Designing a helical minibinder for a RelE endonuclease

A binder that lies across strands and loops faces a mixed chemical problem. Exposed backbone needs hydrogen-bond partners, nonpolar side chains need cover, and charged groups need either water or an opposite charge. The site considered here, on the mRNA-degrading endonuclease RelE of a Mucilaginibacter RelBE toxin-antitoxin system, presents all three. Every structure and binding outcome below is a model prediction, and none is an experimental finding.

The target sequence is: MNNRVEVSPEFIRDIKPLAKKYHSLKESVDNLQRQLIENPFLGDSYGSGIFKVRLADKSKGGGKSGGVRVLYYHLEKTSTGIVILLTNIYTKSELGTISKKDAVKQLDDIIREYKSDNVVKNGW

The starting binder, of 69 residues, is: QEDPEELYERAEKLNKIQNPLLEKFENGEMSEEEVIEELAKALEGYERDRAYFMSSLRAQIPIIREELQ

In silico complex, binder last:
């Protein structure tokens, strides 16, 4: 299977402030991208091709308030592989929980923005 | 060669099984071993899917455990 990971503008807006606060977060996301290439079904299915996965991060404190979550979407599905789009990253304590209903609602806008920028973007 | 829509249908079914098990693990109602065993039962007959979902479960449990501390 030849999977790949793409990053949406929405994800970039989410991660910029978090990465300033949690210095290892970019490394943690890079590791997640490698894991998703090997297993595009990590985490929980929210339906409609949307998934939520828990992300370990060394610079984020542990415990109940410390968890990091990533939402991703299967943007394209071919016989050879899946194109995975990272759509959101948030902490349980700082941004609250994105509900399944809200994740589905916002998806069309996120995809539309990603596709409009796709020709000129080089990832982050 | 596998149909992508079929993959999604299976992923959603198995996540509906996995999610309640992970919730019970988080609440202390099931052990790690019990969750793994129940998911393995649900994956009988789906050998291709087993690797993906067991790997996902095994990756998530340590993170959940650390968050509970």
């Amino acid at each position: 299977m030849n999977n790949r990971v793409e990053v949406s503008p929405e994800f970039i807006r989410d991660i910029k402030p978090l990465a300033k606060k949690y210095h290892s977060l970019k490394e943690s996301v890079d590791n997640l991208q490698r894991q998703l290439i090997e297993n595009p079904f990590l985490g929980d299915s929210y339906g409609s091709g949307i998934f939520k996965v828990r992300l370990a991060d060394k610079s984020k404190g542990g415990g109940k308030s410390g968890g990091v979550r990533v939402l991703y979407y299967h943007l394209e599905k071919t016989s050879t592989g899946i194109v995975i789009l990272l759509t959101n990253i948030y902490t349980k304590s700082e941004l609250g929980t994105i509900s399944k209903k809200d994740a589905v609602k916002q998806l069309d806008d996120i995809i539309r923005e990603y596709k409009s920028d796709n020709v000129v973007k080089n990832g982050w | 060669q596998e149909d992508p829509e079929e993959l999604y249908e299976r992923a959603e079914k198995l996540n509906k099984i996995q999610n309640p098990l992970l919730e019970k693990f988080e609440n202390g109602e099931m052990s790690e071993e019990e969750v793994i065993e129940e998911l393995a039962k649900a994956l009988e007959g789906y050998e291709r899917d087993r690797a993906y979902f067991m790997s996902s479960l095994r990756a998530q449990i340590p993170i959940i455990r650390e968050e509970l501390q």

The binder meets the target mainly through its first and third helices. The first runs past target F41, F51 and H74, while the third reaches from target N39 to R54 and R69. Each round edits the reference, meaning the best design so far, and is judged against it.

Round 1 makes the edit S55K, and the variant's predicted affinity for the target decreases. Binder S55, in the third helix, only grazes target N39. Lysine adds length and positive charge, but the model cannot place the variant reliably, so no contact explains the loss. The starting design remains the reference.

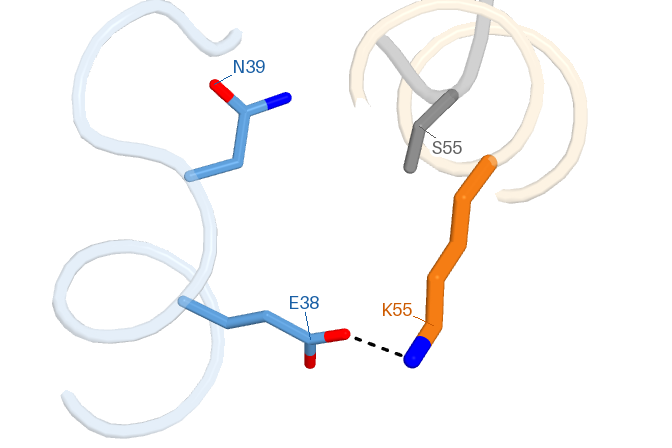
S55K beside target E38 and N39, with the old side chain in gray, the new one in orange and target residues in blue. Each close-up shows one of several predicted models, with close polar atoms joined by dashes; the description keeps to bonds found in a majority of the models.

Round 2 tries Y8F/I64L, and modelled engagement of the target wanes. Binder Y8 rests against target G49, F51, H74 and K77, and binder I64 against target R54. The edits remove a hydroxyl from the first helix and move a branch point in the third. Both are conservative, yet the binding mode becomes uncertain, and either could be responsible.

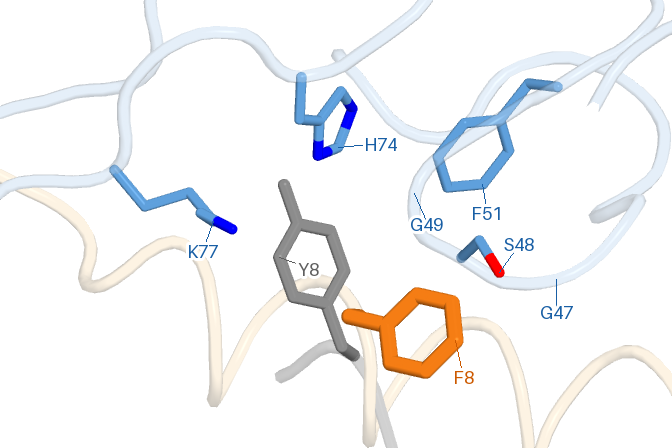
Y8F, laid onto the earlier design's pose, with target G49, F51, H74 and K77.

In round 3, for P4D/Q18N/E67S, the model expects binding to fall. Binder P4 lies against target K77 and T78, binder Q18 hydrogen-bonds to the backbone of target G43, and binder E67 forms a salt bridge with target R69. Asparagine shortens the reach at position 18, and serine cannot supply the ion pair. Either might matter, as might the new acid, but no dependable complex emerges.

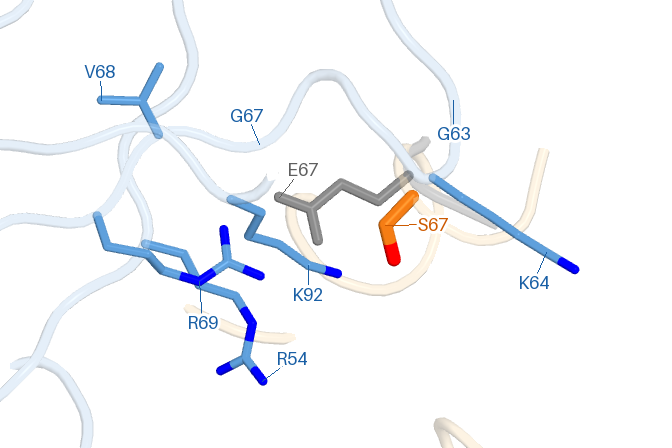
E67S, laid onto the earlier design's pose, with target K64, G67 and R69.

Round 4 gives E12D/S56L/E66L, which is predicted to bind less avidly than the reference. Binder E12 and S56 hydrogen-bond to the backbone of target S48 and G43 respectively, while binder E66 only brushes target G63. Leucine has no hydroxyl to stand in for the serine's, a possible cost, though the variant's placement is too uncertain to confirm it.

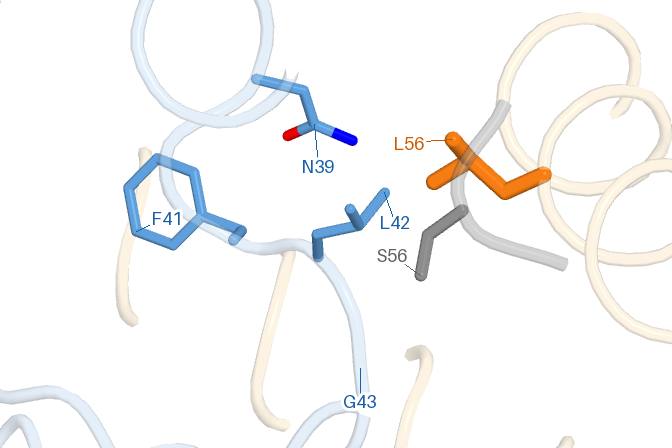
S56L with target N39, F41, L42 and G43.

Round 5 makes Q18K alone, and predicted affinity is roughly maintained. The binder's lysine keeps the hydrogen bond to the backbone of target G43 and adds one to that of target F41, since an ammonium group suits exposed carbonyls. However, binder L7 leaves target F41, and binder N15 loses target D44 and S45. Gains and losses may cancel, and the reference stays as it is.

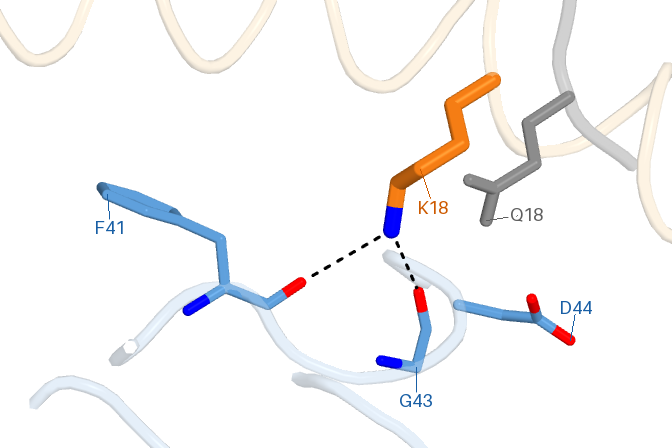
Q18K with target F41, G43 and D44.

Round 6 tries A11W/S56D, and computed engagement weakens. Binder A11 sits against target F41, where tryptophan would need far more room. Aspartate at binder position 56 puts a charge beside target L42 and the G43 backbone. Crowding and poor solvation are both plausible, but the model settles on no clear arrangement.

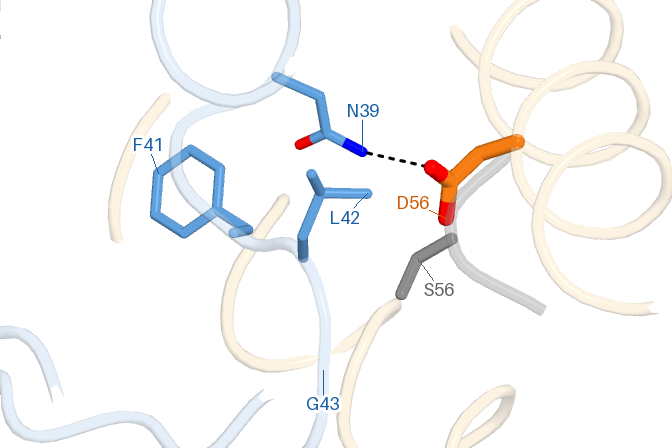
S56D with target F41, L42 and G43.

In round 7, for A11Q/Q18K/E47P, the model expects binding to rise. Binder Q11 keeps the alanine's contact with target F41. Binder K18 retains the bond to target G43 and now forms a salt bridge with target D44, although binder N15 again loses contacts there. Position 47, in the third helix, makes no lasting target contact before or after. Since Q18K alone makes little difference, the gain appears to need at least one of its companions. This variant becomes the reference.

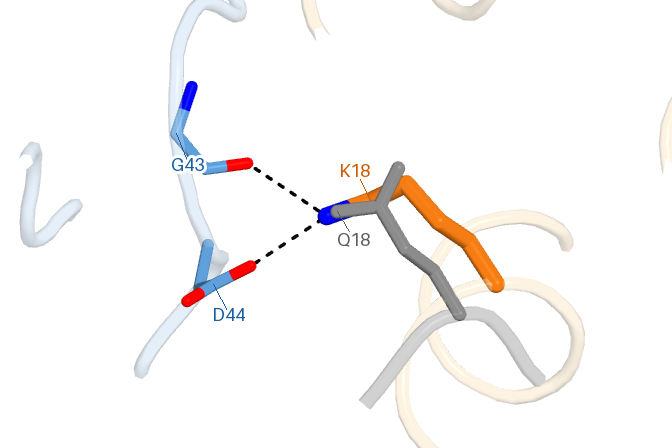
Q18K with target G43 and D44.

Round 8 gives Q60N, which is expected to bind far less avidly than the reference. Binder Q60, in the third helix, lies along target R54 and hydrogen-bonds to its backbone. Asparagine offers the same amide on a chain shorter by one methylene. The complex becomes poorly defined, suggesting that reach matters here as well as chemistry.

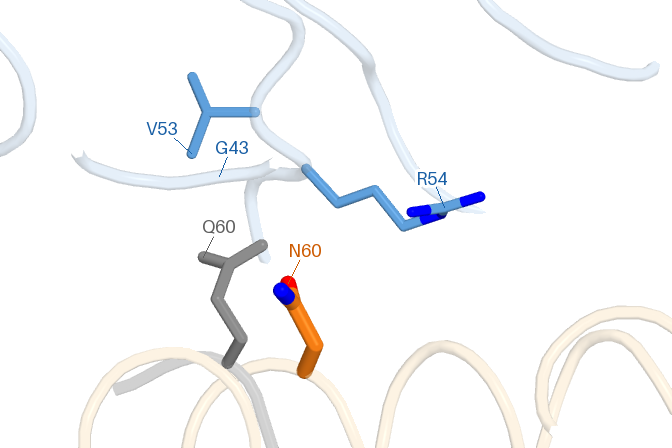
Q60N with target G43, V53 and R54.

Round 9 makes N15H/Q60L, and predicted affinity decreases sharply. Binder N15, next to target S45, becomes a bulkier ring, and leucine at binder position 60 has no polar group for the target R54 backbone. No reliable structure results. The loss is consistent with round 8, though the histidine may contribute.

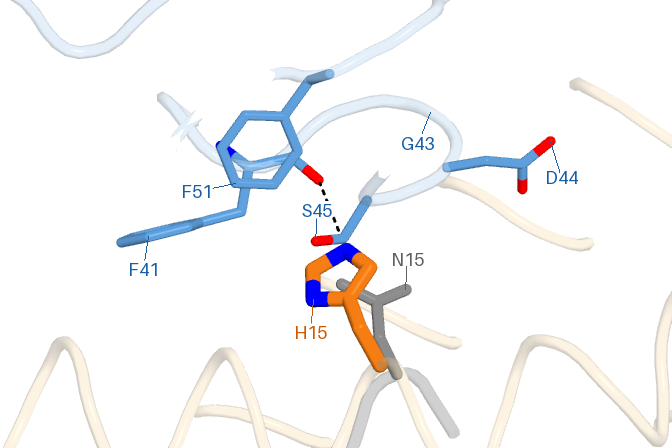
N15H with target F41, G43, D44 and S45.

Round 10 tries Q1H/Y52M/I63V, and modelled engagement drops steeply. Binder H1 sits more closely against target S79. Binder M52 keeps target N39 and F41 but gives up the tyrosine's contacts with target M1 and P40, and the smaller binder V63 keeps target R54 but loses A56. Elsewhere, binder N19 gains target D44, while binder K18 loses its salt bridge, S56 leaves target L42 and Q60 no longer lies along target R54. This widespread loosening may explain the result, without singling out an edit.

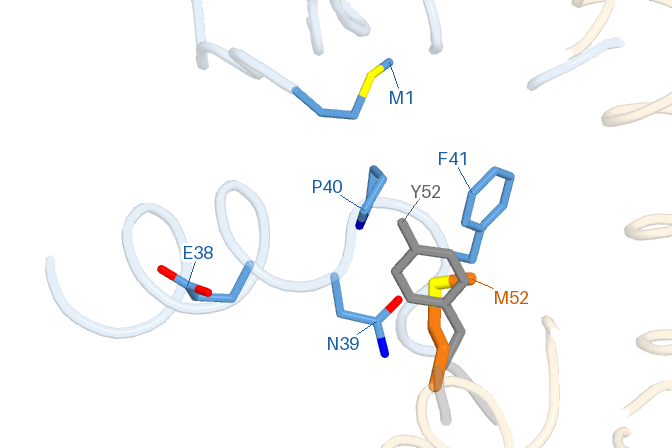
Y52M with target M1, N39, P40 and F41.

In round 11, for E67W, the model expects binding to fall a long way. Near the end of the third helix, the binder trades the carboxylate that pairs with target R69 for a large neutral ring, and its position on the target becomes doubtful. With the serine variant of round 3, this suggests that the charge is valuable, though bulk may also count here.

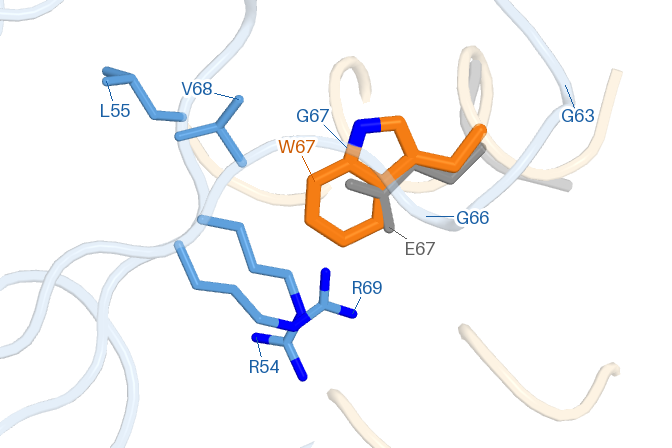
E67W with target R54, G67 and R69.

Round 12 gives Q1R/E26Q/L68Y, which is predicted to bind much less avidly than the reference. Binder Q1 makes only glancing contact with target S79, and binder L68 has no lasting partner. Binder E26, in the first helix, forms a salt bridge with target R54, which a neutral amide cannot do. That is the most evident suspect, but the edit is not isolated and the variant cannot be placed with confidence.

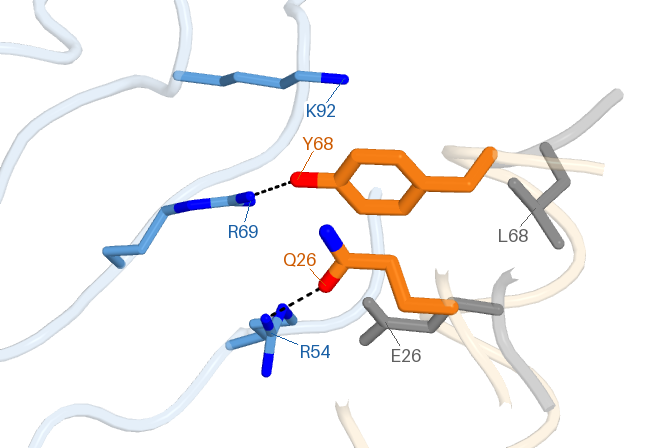
L68Y and E26Q with target R54, R69 and K92.

Round 13 makes E5D/N15W/Q60F, and predicted affinity decreases greatly. Binder E5 has no stable target contact. The other edits put aromatic rings where the binder has amides beside target S45 and R54. The rings may crowd these strands, and phenylalanine cannot hydrogen-bond to the backbone, but the structure is too uncertain to show either effect.

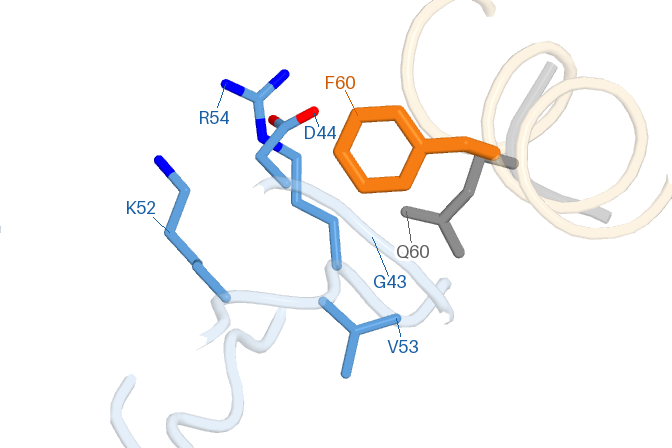
Q60F with target K52, V53 and R54.

Round 14 tries E26D, and computed engagement wanes. The binder's aspartate still forms the salt bridge with target R54, so the contacts do not explain the decline. A shorter chain may pair with poorer geometry, and aspartate is also less favorable in a helix than glutamate.

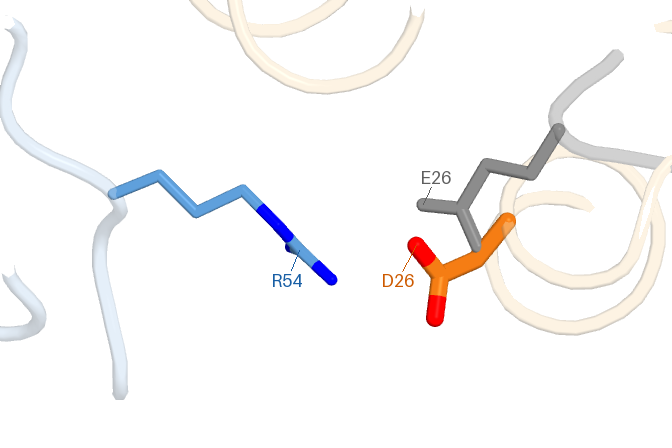
E26D with target R54.

In round 15, for N15T/E26Y/S56L, the model expects binding to fall markedly. The binder loses the acid that pairs with target R54 and the hydroxyl near target G43, and gains a beta-branched residue beside target S45. No trustworthy complex is found, and the causes cannot be separated. The round 7 design remains the reference.

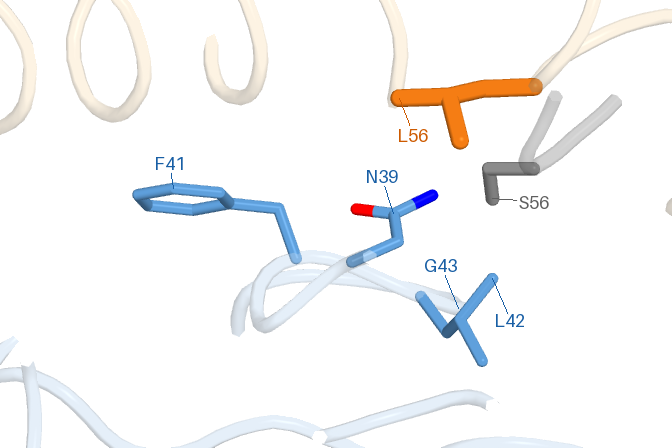
S56L with target N39, F41, L42 and G43.

Round 16 gives E12L/L39M, which is expected to bind more avidly than the reference. Binder E12 only skims target S45, G47 and S48, whereas L12 nestles against target F41 and F51. Binder Y8 gains target I82, and binder N15 shifts from target S45 to F41, bonding to its backbone. Binder P4 loses target T78, and binder S56 loses its bond to target G43. Position 39, in the second helix, stays off the interface, so covering the aromatic rings is the likelier cause, though unproven. Both edits are carried forward.

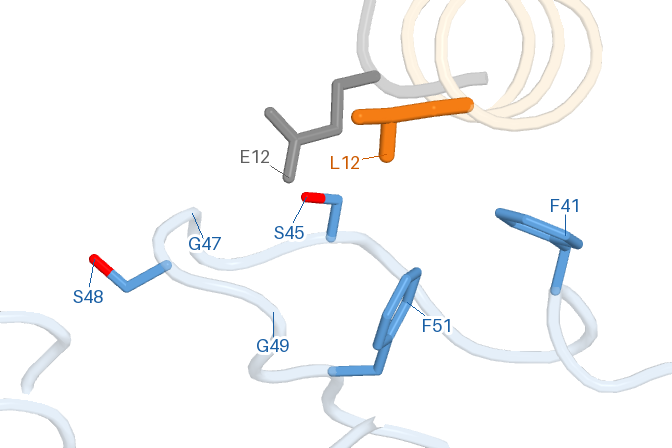
E12L with target F41, S45, S48 and F51.

Round 17 makes A59I, and predicted affinity increases. Binder A59 has no steady target contact, but isoleucine extends from the third helix to target Q35 and L42. The added nonpolar contact apparently outweighs binder S56 leaving target L42 and binder Q60 losing its bond to the target R54 backbone. That bond thus seems dispensable in this setting. The variant becomes the reference.

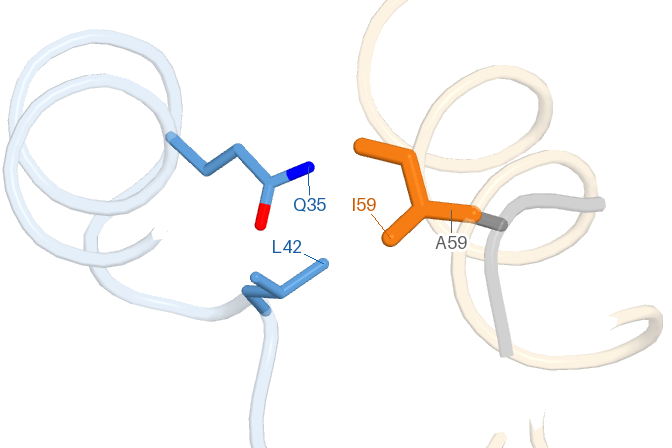
A59I with target Q35 and L42.

Round 18 tries P4H/Y52M/S55K, and modelled engagement intensifies. Binder H4 touches target T78 as well as S79. Binder M52 stays against target N39 but loses the backbone hydrogen bond, and binder K55, replacing a serine with no steady partner, forms a salt bridge with target E38. That pair may help, but no edit is isolated. S55K alone fares worse in round 1, as does the Y52M combination in round 10, so the surrounding sequence seems to matter. All three edits are kept.

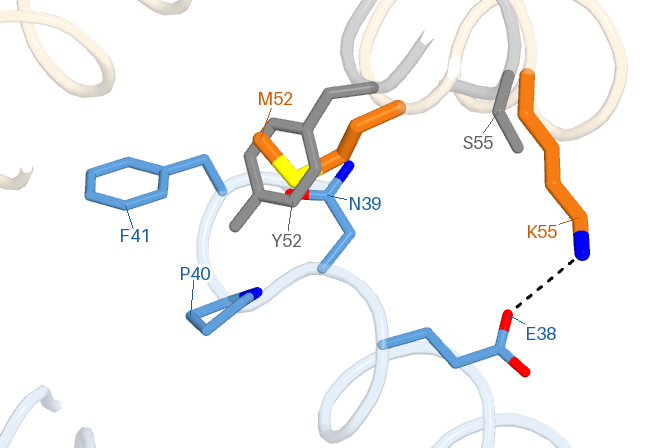
Y52M and S55K with target E38, N39, P40 and F41.

The round 18 design is the best overall, with a confidently modelled interface and predicted binding far stronger than at the start. It carries P4H/A11Q/E12L/Q18K/L39M/E47P/Y52M/S55K/A59I.

Its sequence is: QEDHEELYERQLKLNKIKNPLLEKFENGEMSEEEVIEEMAKALEGYPRDRAMFMKSLRIQIPIIREELQ

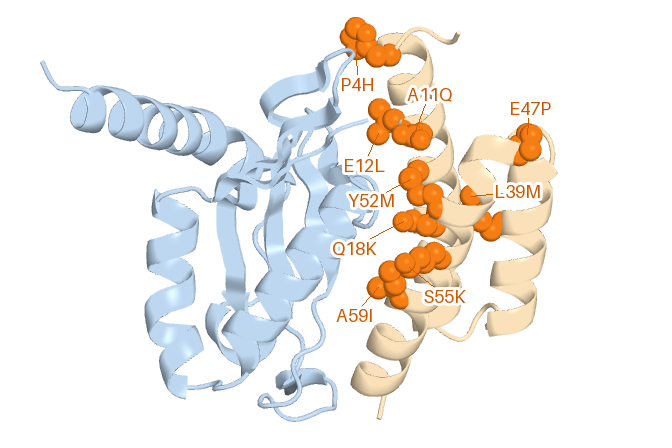
The final complex, with the target in pale blue, the binder in pale orange and side chains that differ from the start as orange spheres.

The predictions favor nonpolar cover for the target's hydrophobic side chains: leucine at binder position 12 against target F41 and F51, and isoleucine at 59 against target L42. Binder Y8, Q11 and F53 also surround target F41, with Y8 hydrogen-bonding to target H74. Binder N15 and K18 supply polar partners for the target backbone from F41 to S45.

The predictions also favor glutamate at binder positions 26 and 67, paired with target R54 and R69, and retain binder I63 and I64 against target R54. Lysine at 55 can pair with target E38, though it is favored only among the later edits. They argue against shortening or neutralizing those glutamates and against replacing binder Q60, although its contacts fade by the end. Bulky rings at binder positions 11 and 15 and replacements for S56 appear only in poorer combinations, and so call for caution.